# A minibinder on the helical surface of a tail assembly chaperone

The surface that this binder covered on its target, a tail assembly chaperone, was mostly helical: a stretch of leucine, methionine and valine side chains bordered by charged residues and short loops.

Target sequence: MSNVFTLDSLREEADKTFAPVKVELSDGSHVTLRNLLRLAKNDRKKVLATLETLRSDEDKEGKTLDEIDTMVDAVTEVLKVVAGKDATKLVKELDGDLGMLMGVLNHWLEETAPGEAQNSPA

The binder had 64 residues and made most of its contacts through its third helix.

Starting design: SEERRRLERELARLLEAFEGAYSEMVRGVEEAKRRGGLEAIAAAYKKFFDLFFDIIITILKLDD

Computed backbone of the complex, before any changes:
Amino acid sequence: MSNVFTLDSLREEADKTFAPVKVELSDGSHVTLRNLLRLAKNDRKKVLATLETLRSDEDKEGKTLDEIDTMVDAVTEVLKVVAGKDATKLVKELDGDLGMLMGVLNHWLEETAPGEAQNSPA
Amino acid sequence: SEERRRLERELARLLEAFEGAYSEMVRGVEEAKRRGGLEAIAAAYKKFFDLFFDIIITILKLDD
Repeated sequence: MSNVFTLDSLREEADKTFAPVKVELSDGSHVTLRNLLRLAKNDRKKVLATLETLRSDEDKEGKTLDEIDTMVDAVTEVLKVVAGKDATKLVKELDGDLGMLMGVLNHWLEETAPGEAQNSPA
Repeated sequence: SEERRRLERELARLLEAFEGAYSEMVRGVEEAKRRGGLEAIAAAYKKFFDLFFDIIITILKLDD
């Protein structure tokens, strides 16, 4: 007797383990931020390329404020990838507010990072 | 592989550092605002950005 797994059951388990983050906008609509490990291959490559380019450019000197603008642009690109079609609505409502942007990113990373399995205290 | 194990150790270090990093950033920004230092405010944000970016990069390299 073989033990057969369906792709649908594996997908359902992945949906529970790598849950997306939902952000409710002021108009009551929702934007879904996909878990990092649920991105399609091309989307993962785009995020990686964006961030690696940013990190290689940090050798240039300059004021930290100028670096912040560059970092906000890079994070905005990451949000566009993970939010997909709804990215424009989210980015427009955030409107460059660093406090709100950081809060969204923090919440998203807490859900997307595999921290509990690697940092179990027991 | 040696590269994979190196990335796993780096990720563990980064995730440990990330614990509480958002609260530290918020507190650091508030302190910098009270002292009037725009560069100090930006530095507090940059510290969180650097950590955030390193975590994403490391996860994506491990997934590849």

All structures and outcomes described here were predicted by computer, and none was measured. Each step altered the best design so far, and the changed positions always belong to the binder.

## The hydrophobic face and its borders

Step 1 changed Y to L at positions 22 and 45. The first tyrosine had rested against target M102, G103 and N106, the second against target L98 and M102. Computed binding went down sharply, and the starting design was retained. No reliable arrangement of the complex emerged. Leucine may have been too short to cover this patch, although either change could have caused the loss.

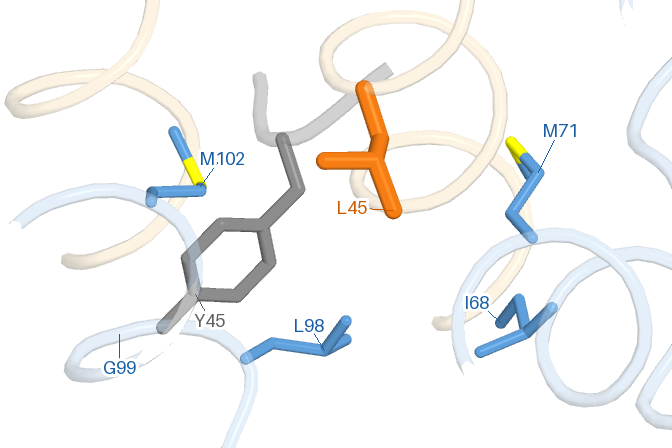
Y to L at position 45, with the old side chain gray, the new one orange, and target residues including M71, L98 and M102 blue. Here and below, any dashes link polar atoms that lie close in one sampled model; the text goes by what most predictions agree on, which may be fewer bonds.

Step 2 changed I to L at position 56, which had touched target L36, L51 and W108. The variant ranked about the same and was set aside. Leucine kept the contacts with target L51 and W108 but lost L36, suggesting some tolerance for a differently branched side chain of equal size.

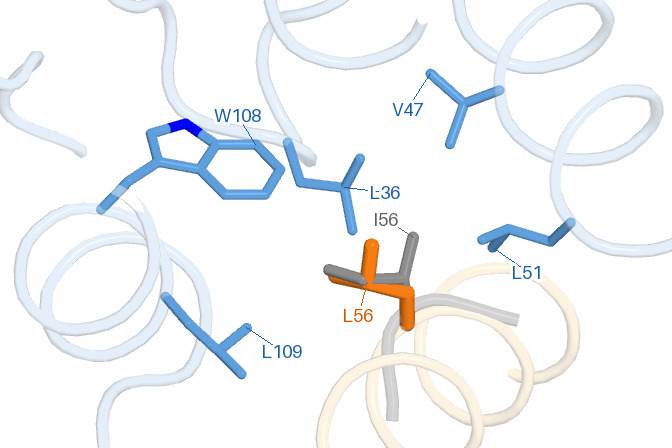
I to L at position 56, near target L36, L51 and W108.

Step 3 combined E to R at position 39 with F to V at position 48. The glutamate had hydrogen-bonded to target T64, and the phenylalanine had lain against target M102 and N106. The pair ranked worse and was dropped. The binder's placement was uncertain, so lost hydrogen bonds and reduced packing both remained possible causes.

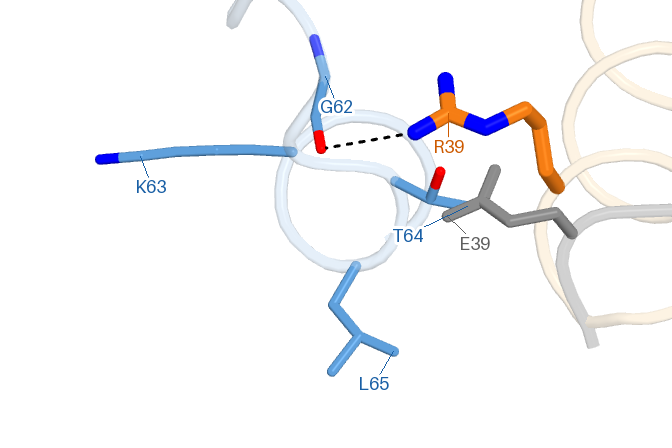
E to R at position 39, beside target K63, T64 and L65.

In step 4, M to Q at position 25 accompanied A to S at position 43. The methionine had contacted target M102, while the alanine only grazed target T64. Computed binding held level, and neither change was kept. Both new residues reproduced the old contacts, so these sites apparently accepted polar groups of similar size.

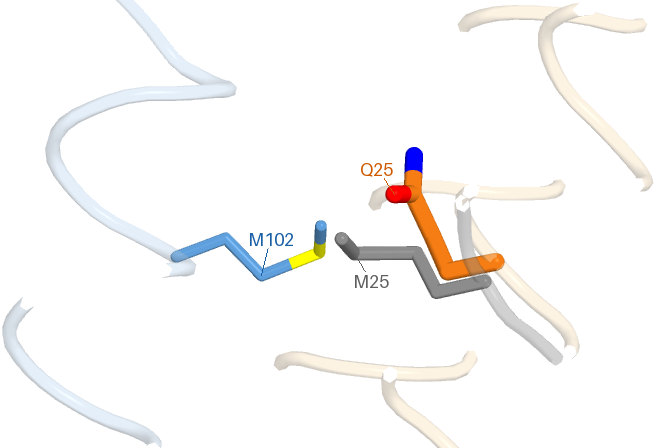
M to Q at position 25, next to target M102.

Step 5 changed A to V at position 42, beside target T64 and L65, and I to F at position 59, against target L36, A113 and P114. The ranking hardly moved, leaving the starting design in place. Valine met target T64, E67 and I68, while phenylalanine left the loop residues and lay on target L36 and L37. The larger side chains seemed to exchange contacts without a net benefit.

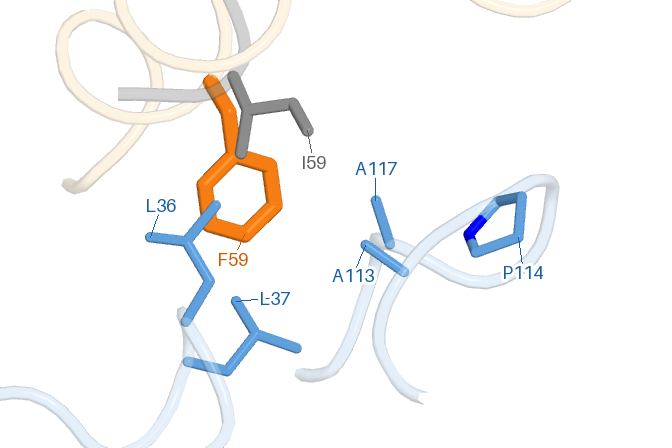
I to F at position 59, among target L36, L37, A113 and P114.

Step 6 paired A to M at position 42 with K to L at position 46. The alanine had touched target T64 and L65, and the lysine had stretched along target T64, E67 and M71. This variant ranked far worse and was discarded. Its contacts could not be assigned with confidence. Methionine may have crowded a small space, or leucine may have suited the acidic surroundings less well than lysine.

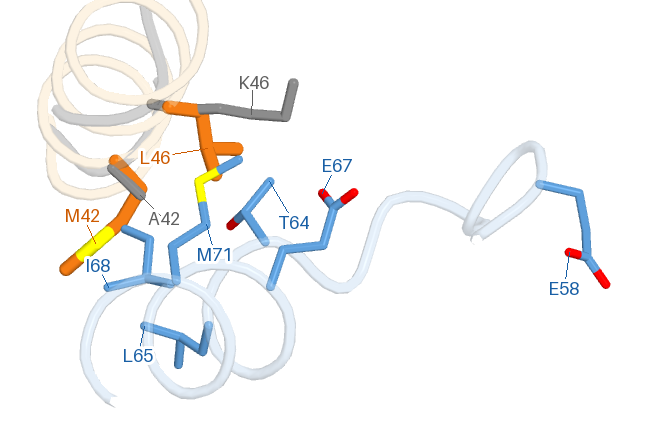
K to L at position 46 and A to M at position 42, near target T64, L65, E67 and M71.

Step 7 made a single change, F to I at position 48, where the ring had covered target M102 and N106. Computed binding went down, so phenylalanine stayed. The prediction did not settle on a bound geometry. The result suggested that a shorter, branched side chain could not replace the broad ring, which also fitted the valine in step 3.

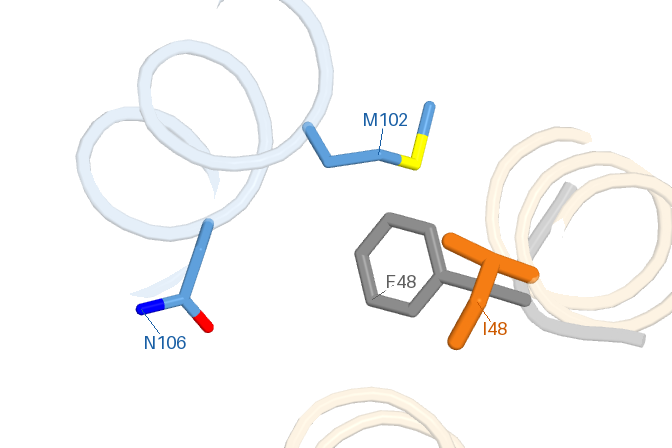
F to I at position 48, beside target M102 and N106.

## The C-terminal end and the length of the third helix

Step 8 changed K to R at position 61 and D to L at position 63. The lysine had formed a salt bridge with target E52; the aspartate had formed one with target R44 and touched target L37. Computed binding went up greatly, and this became the best design so far.

Arginine preserved the bridge to target E52, and leucine lay against target L37 and R44. On the first helix, binder L15 and F18 gained contacts with target P114 and E110, respectively. Nonpolar packing at position 63 may have been worth more than a salt bridge competing with water, but the two changes were not tested separately.

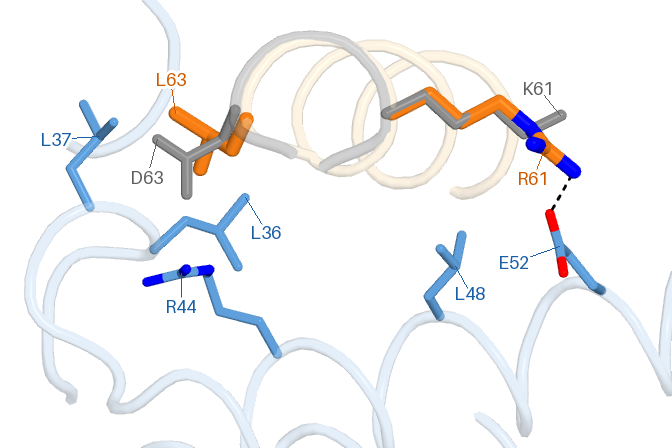
D to L at position 63 and K to R at position 61, with target L37, R44 and E52.

Step 9 introduced K to R at position 46, near target E67 and M71, and I to R at position 56, which had nestled among target L36, L51, W108 and L109. The design ranked far worse and was abandoned. No dependable complex was predicted. The cost of burying a charge at position 56 was a likely cause, though position 46 may have contributed.

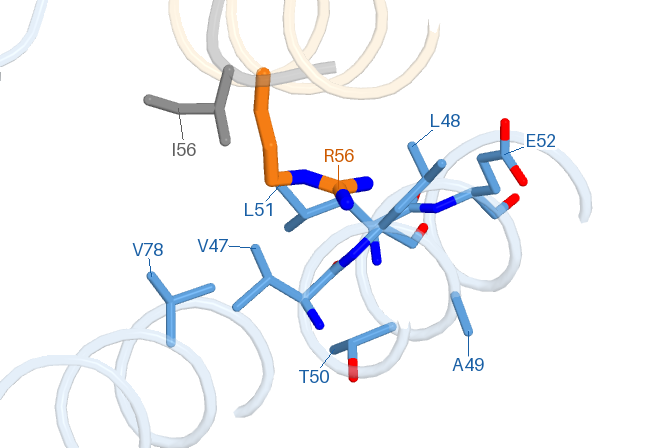
I to R at position 56, laid onto the earlier design's pose, near target V47, L48 and L51.

Step 10 changed D to E at position 54, a salt-bridge partner of target R55, and L to V at position 63, which had contacted target L37 and R44. Computed binding went down steeply, and both changes were rejected. Glutamate kept the bridge but approached the like charge of target E58, and binder D50 lost its own bridge to target R55. Valine reached only target L37. Disturbed charge pairing, reduced packing or both could have been responsible.

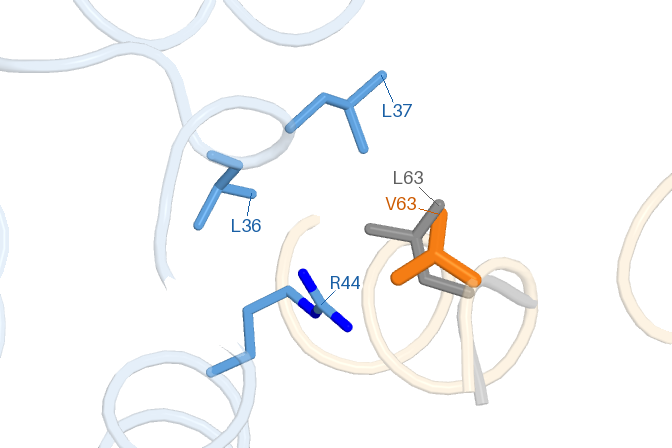
L to V at position 63, near target L36, L37 and R44.

## The middle and start of the third helix

Step 11 changed F to A at position 52, whose ring had pressed against target L105, W108 and L109. The variant ranked better and was carried forward. Alanine only brushed target L105 and L109, while farther along the helix binder L38 and A42 gained contact with target I68. The local contacts did not explain the gain; removing the ring may have let the helix settle differently.

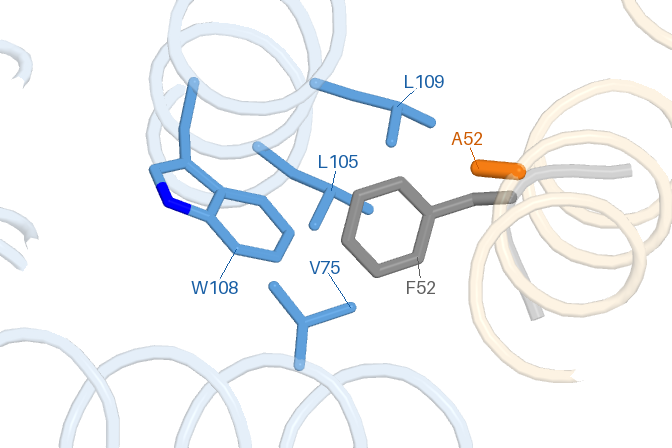
F to A at position 52, facing target L105, W108 and L109.

Step 12 combined Y to L at position 45 with K to I at position 46. The tyrosine had spanned target M71, L98, G99 and M102, and the lysine had touched target M71. The pair ranked far worse and was not kept. Leucine retained only target L98 and M102, while isoleucine met target K63, E67, I68 and M71. That added packing apparently could not make up for the missing ring or charge, consistent with steps 1 and 6.

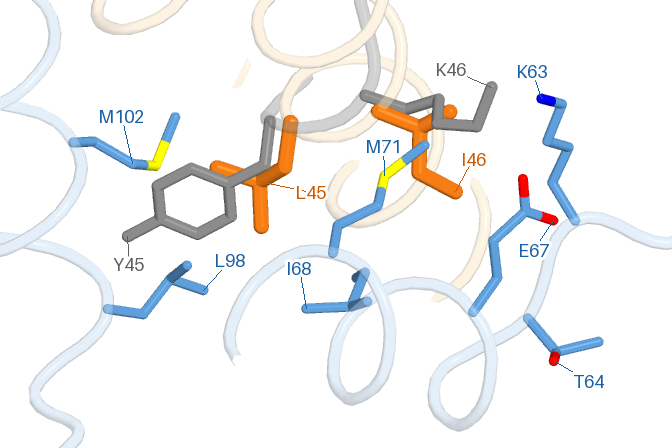
Y to L at position 45 and K to I at position 46, with target E67, M71, L98 and M102.

Step 13 changed E to P at position 39, which by then made only glancing contact with target T64. Computed binding was essentially unchanged, and glutamate remained. Proline made a similarly faint contact. It was probably tolerated because the position lay near the start of the helix, where proline disrupts backbone hydrogen bonding least.

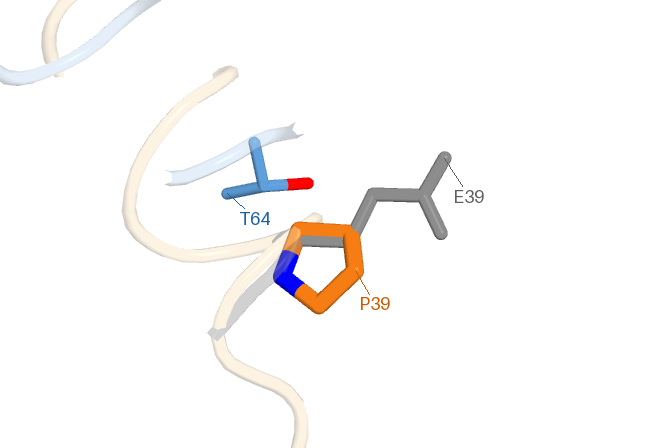
E to P at position 39, beside target T64.

Step 14 brought L to W at position 38 and F to S at position 53. The leucine had touched target T64, L65 and I68, and the phenylalanine had reached target L51, L54, A74, V75, V78 and L105. The variant ranked level with the best design so far and did not replace it. Tryptophan found no lasting partner and serine kept only target L51, while binder I56 and I57 gained contacts with target L36 and E52, respectively. The ring at position 53 seemed dispensable, although opposing effects could have cancelled.

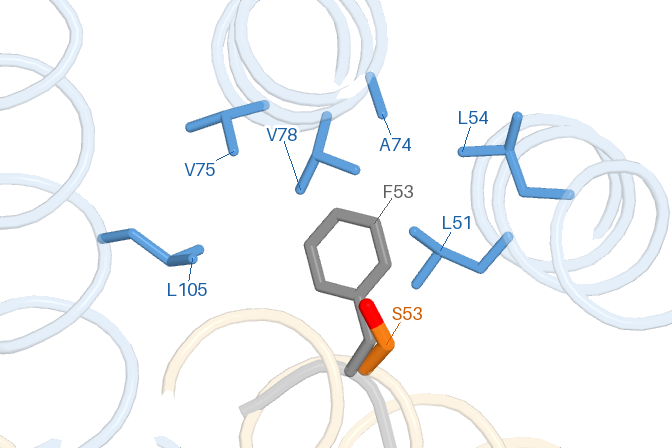
F to S at position 53, among target L51, L54, V75 and L105.

Step 15 changed F to V at position 53, in that same hydrophobic cluster, and D to Q at position 64, which had lacked a stable target contact. Computed binding went up, and both changes were adopted. Valine lay against target L51 and R55, glutamine skimmed target L48, and binder E39 regained hydrogen bonds to target T64. A compact nonpolar residue may have seated the helix better, though removing the terminal side-chain charge could also have helped.

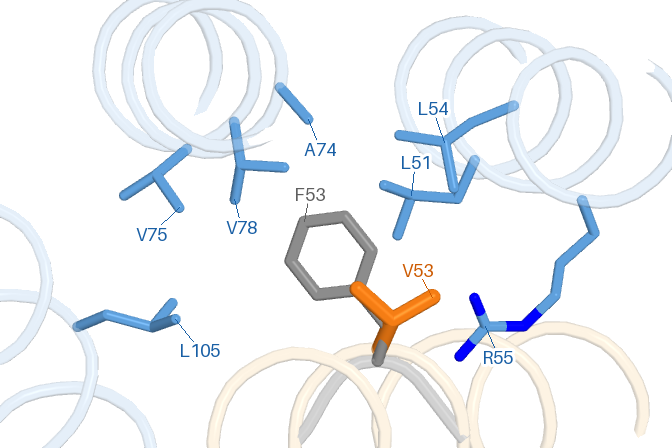
F to V at position 53, near target L51, L54, R55 and V75.

## The leucine patch and the target's terminal loop

Step 16 changed D to W at position 54 and L to W at position 60. The aspartate had paired with target R55, and the leucine had fitted among target L36, R44, V47 and L48. Computed binding went down by a wide margin, so neither was retained. Binder W54 touched target R55 without a salt bridge, and binder W60 gained target L39 but lost V47. Binder R61 also came near the like charge of target R55. Poorer charge pairing and excess bulk were both plausible causes.

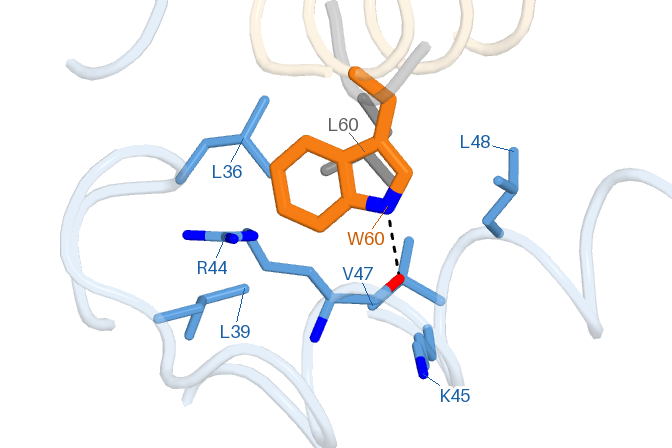
L to W at position 60, among target L36, L39, R44, V47 and L48.

Step 17 changed L to M at position 15, which had touched target P114, and E to K at position 19, which had sat near the like charge of target E116. The ranking stayed about the same, and the changes were left out. Methionine shifted to target A113, and lysine made no consistent contact. Relieving this peripheral repulsion appeared to matter little.

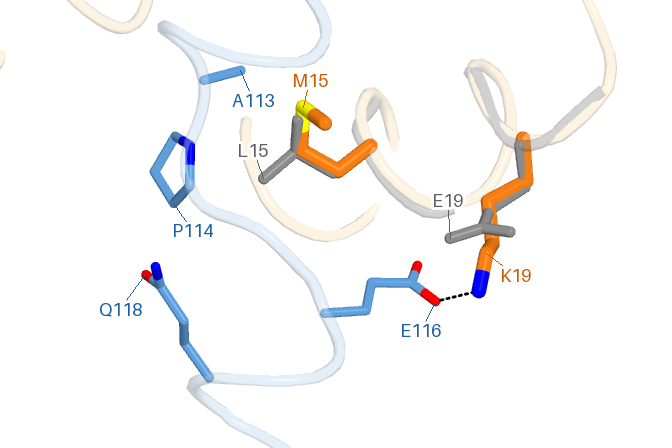
L to M at position 15 and E to K at position 19, near target A113, P114 and E116.

## The interface as a whole

The best design overall came from step 15 and ranked far better than the start. It carried F to A at position 52, F to V at position 53, K to R at position 61, D to L at position 63 and D to Q at position 64.

Final design: SEERRRLERELARLLEAFEGAYSEMVRGVEEAKRRGGLEAIAAAYKKFFDLAVDIIITILRLLQ

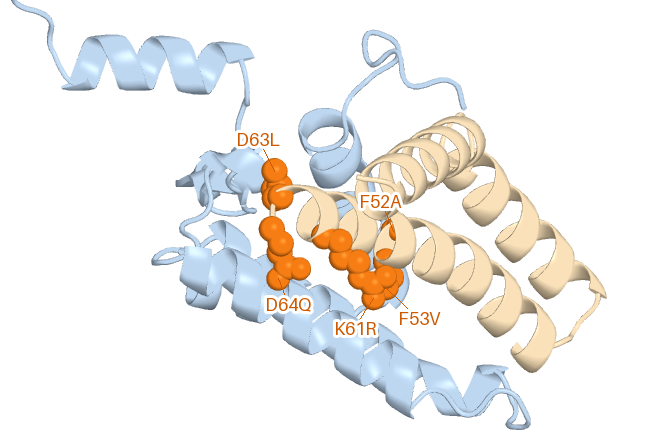
The final complex, with the target pale blue, the binder pale orange and the side chains that differ from the start as orange spheres.

The predictions favored a third helix with side-chain size matched to each part of the target. Binder Y45 and F48 supplied aromatic rings around target M102, with the clearest evidence at position 48; neighboring binder F49 packed broadly but was never varied. Small nonpolar residues were favored at position 52 and, less certainly, 53. Aliphatic side chains at binder positions 56, 60 and 63 covered the patch around target L36, L37, L48 and L51. Along the border, binder K46 paired with target E58 and E67, binder D50 and D54 with target R55, and binder R61 with target E52.

The predictions disfavored branched aliphatic replacements for the rings at positions 22, 45 and 48, replacement of binder K46 or D54, arginine at 56, tryptophan at 60 and valine at 63. Apart from isoleucine at position 48, each of these was tried alongside another change, so its individual cost remained uncertain.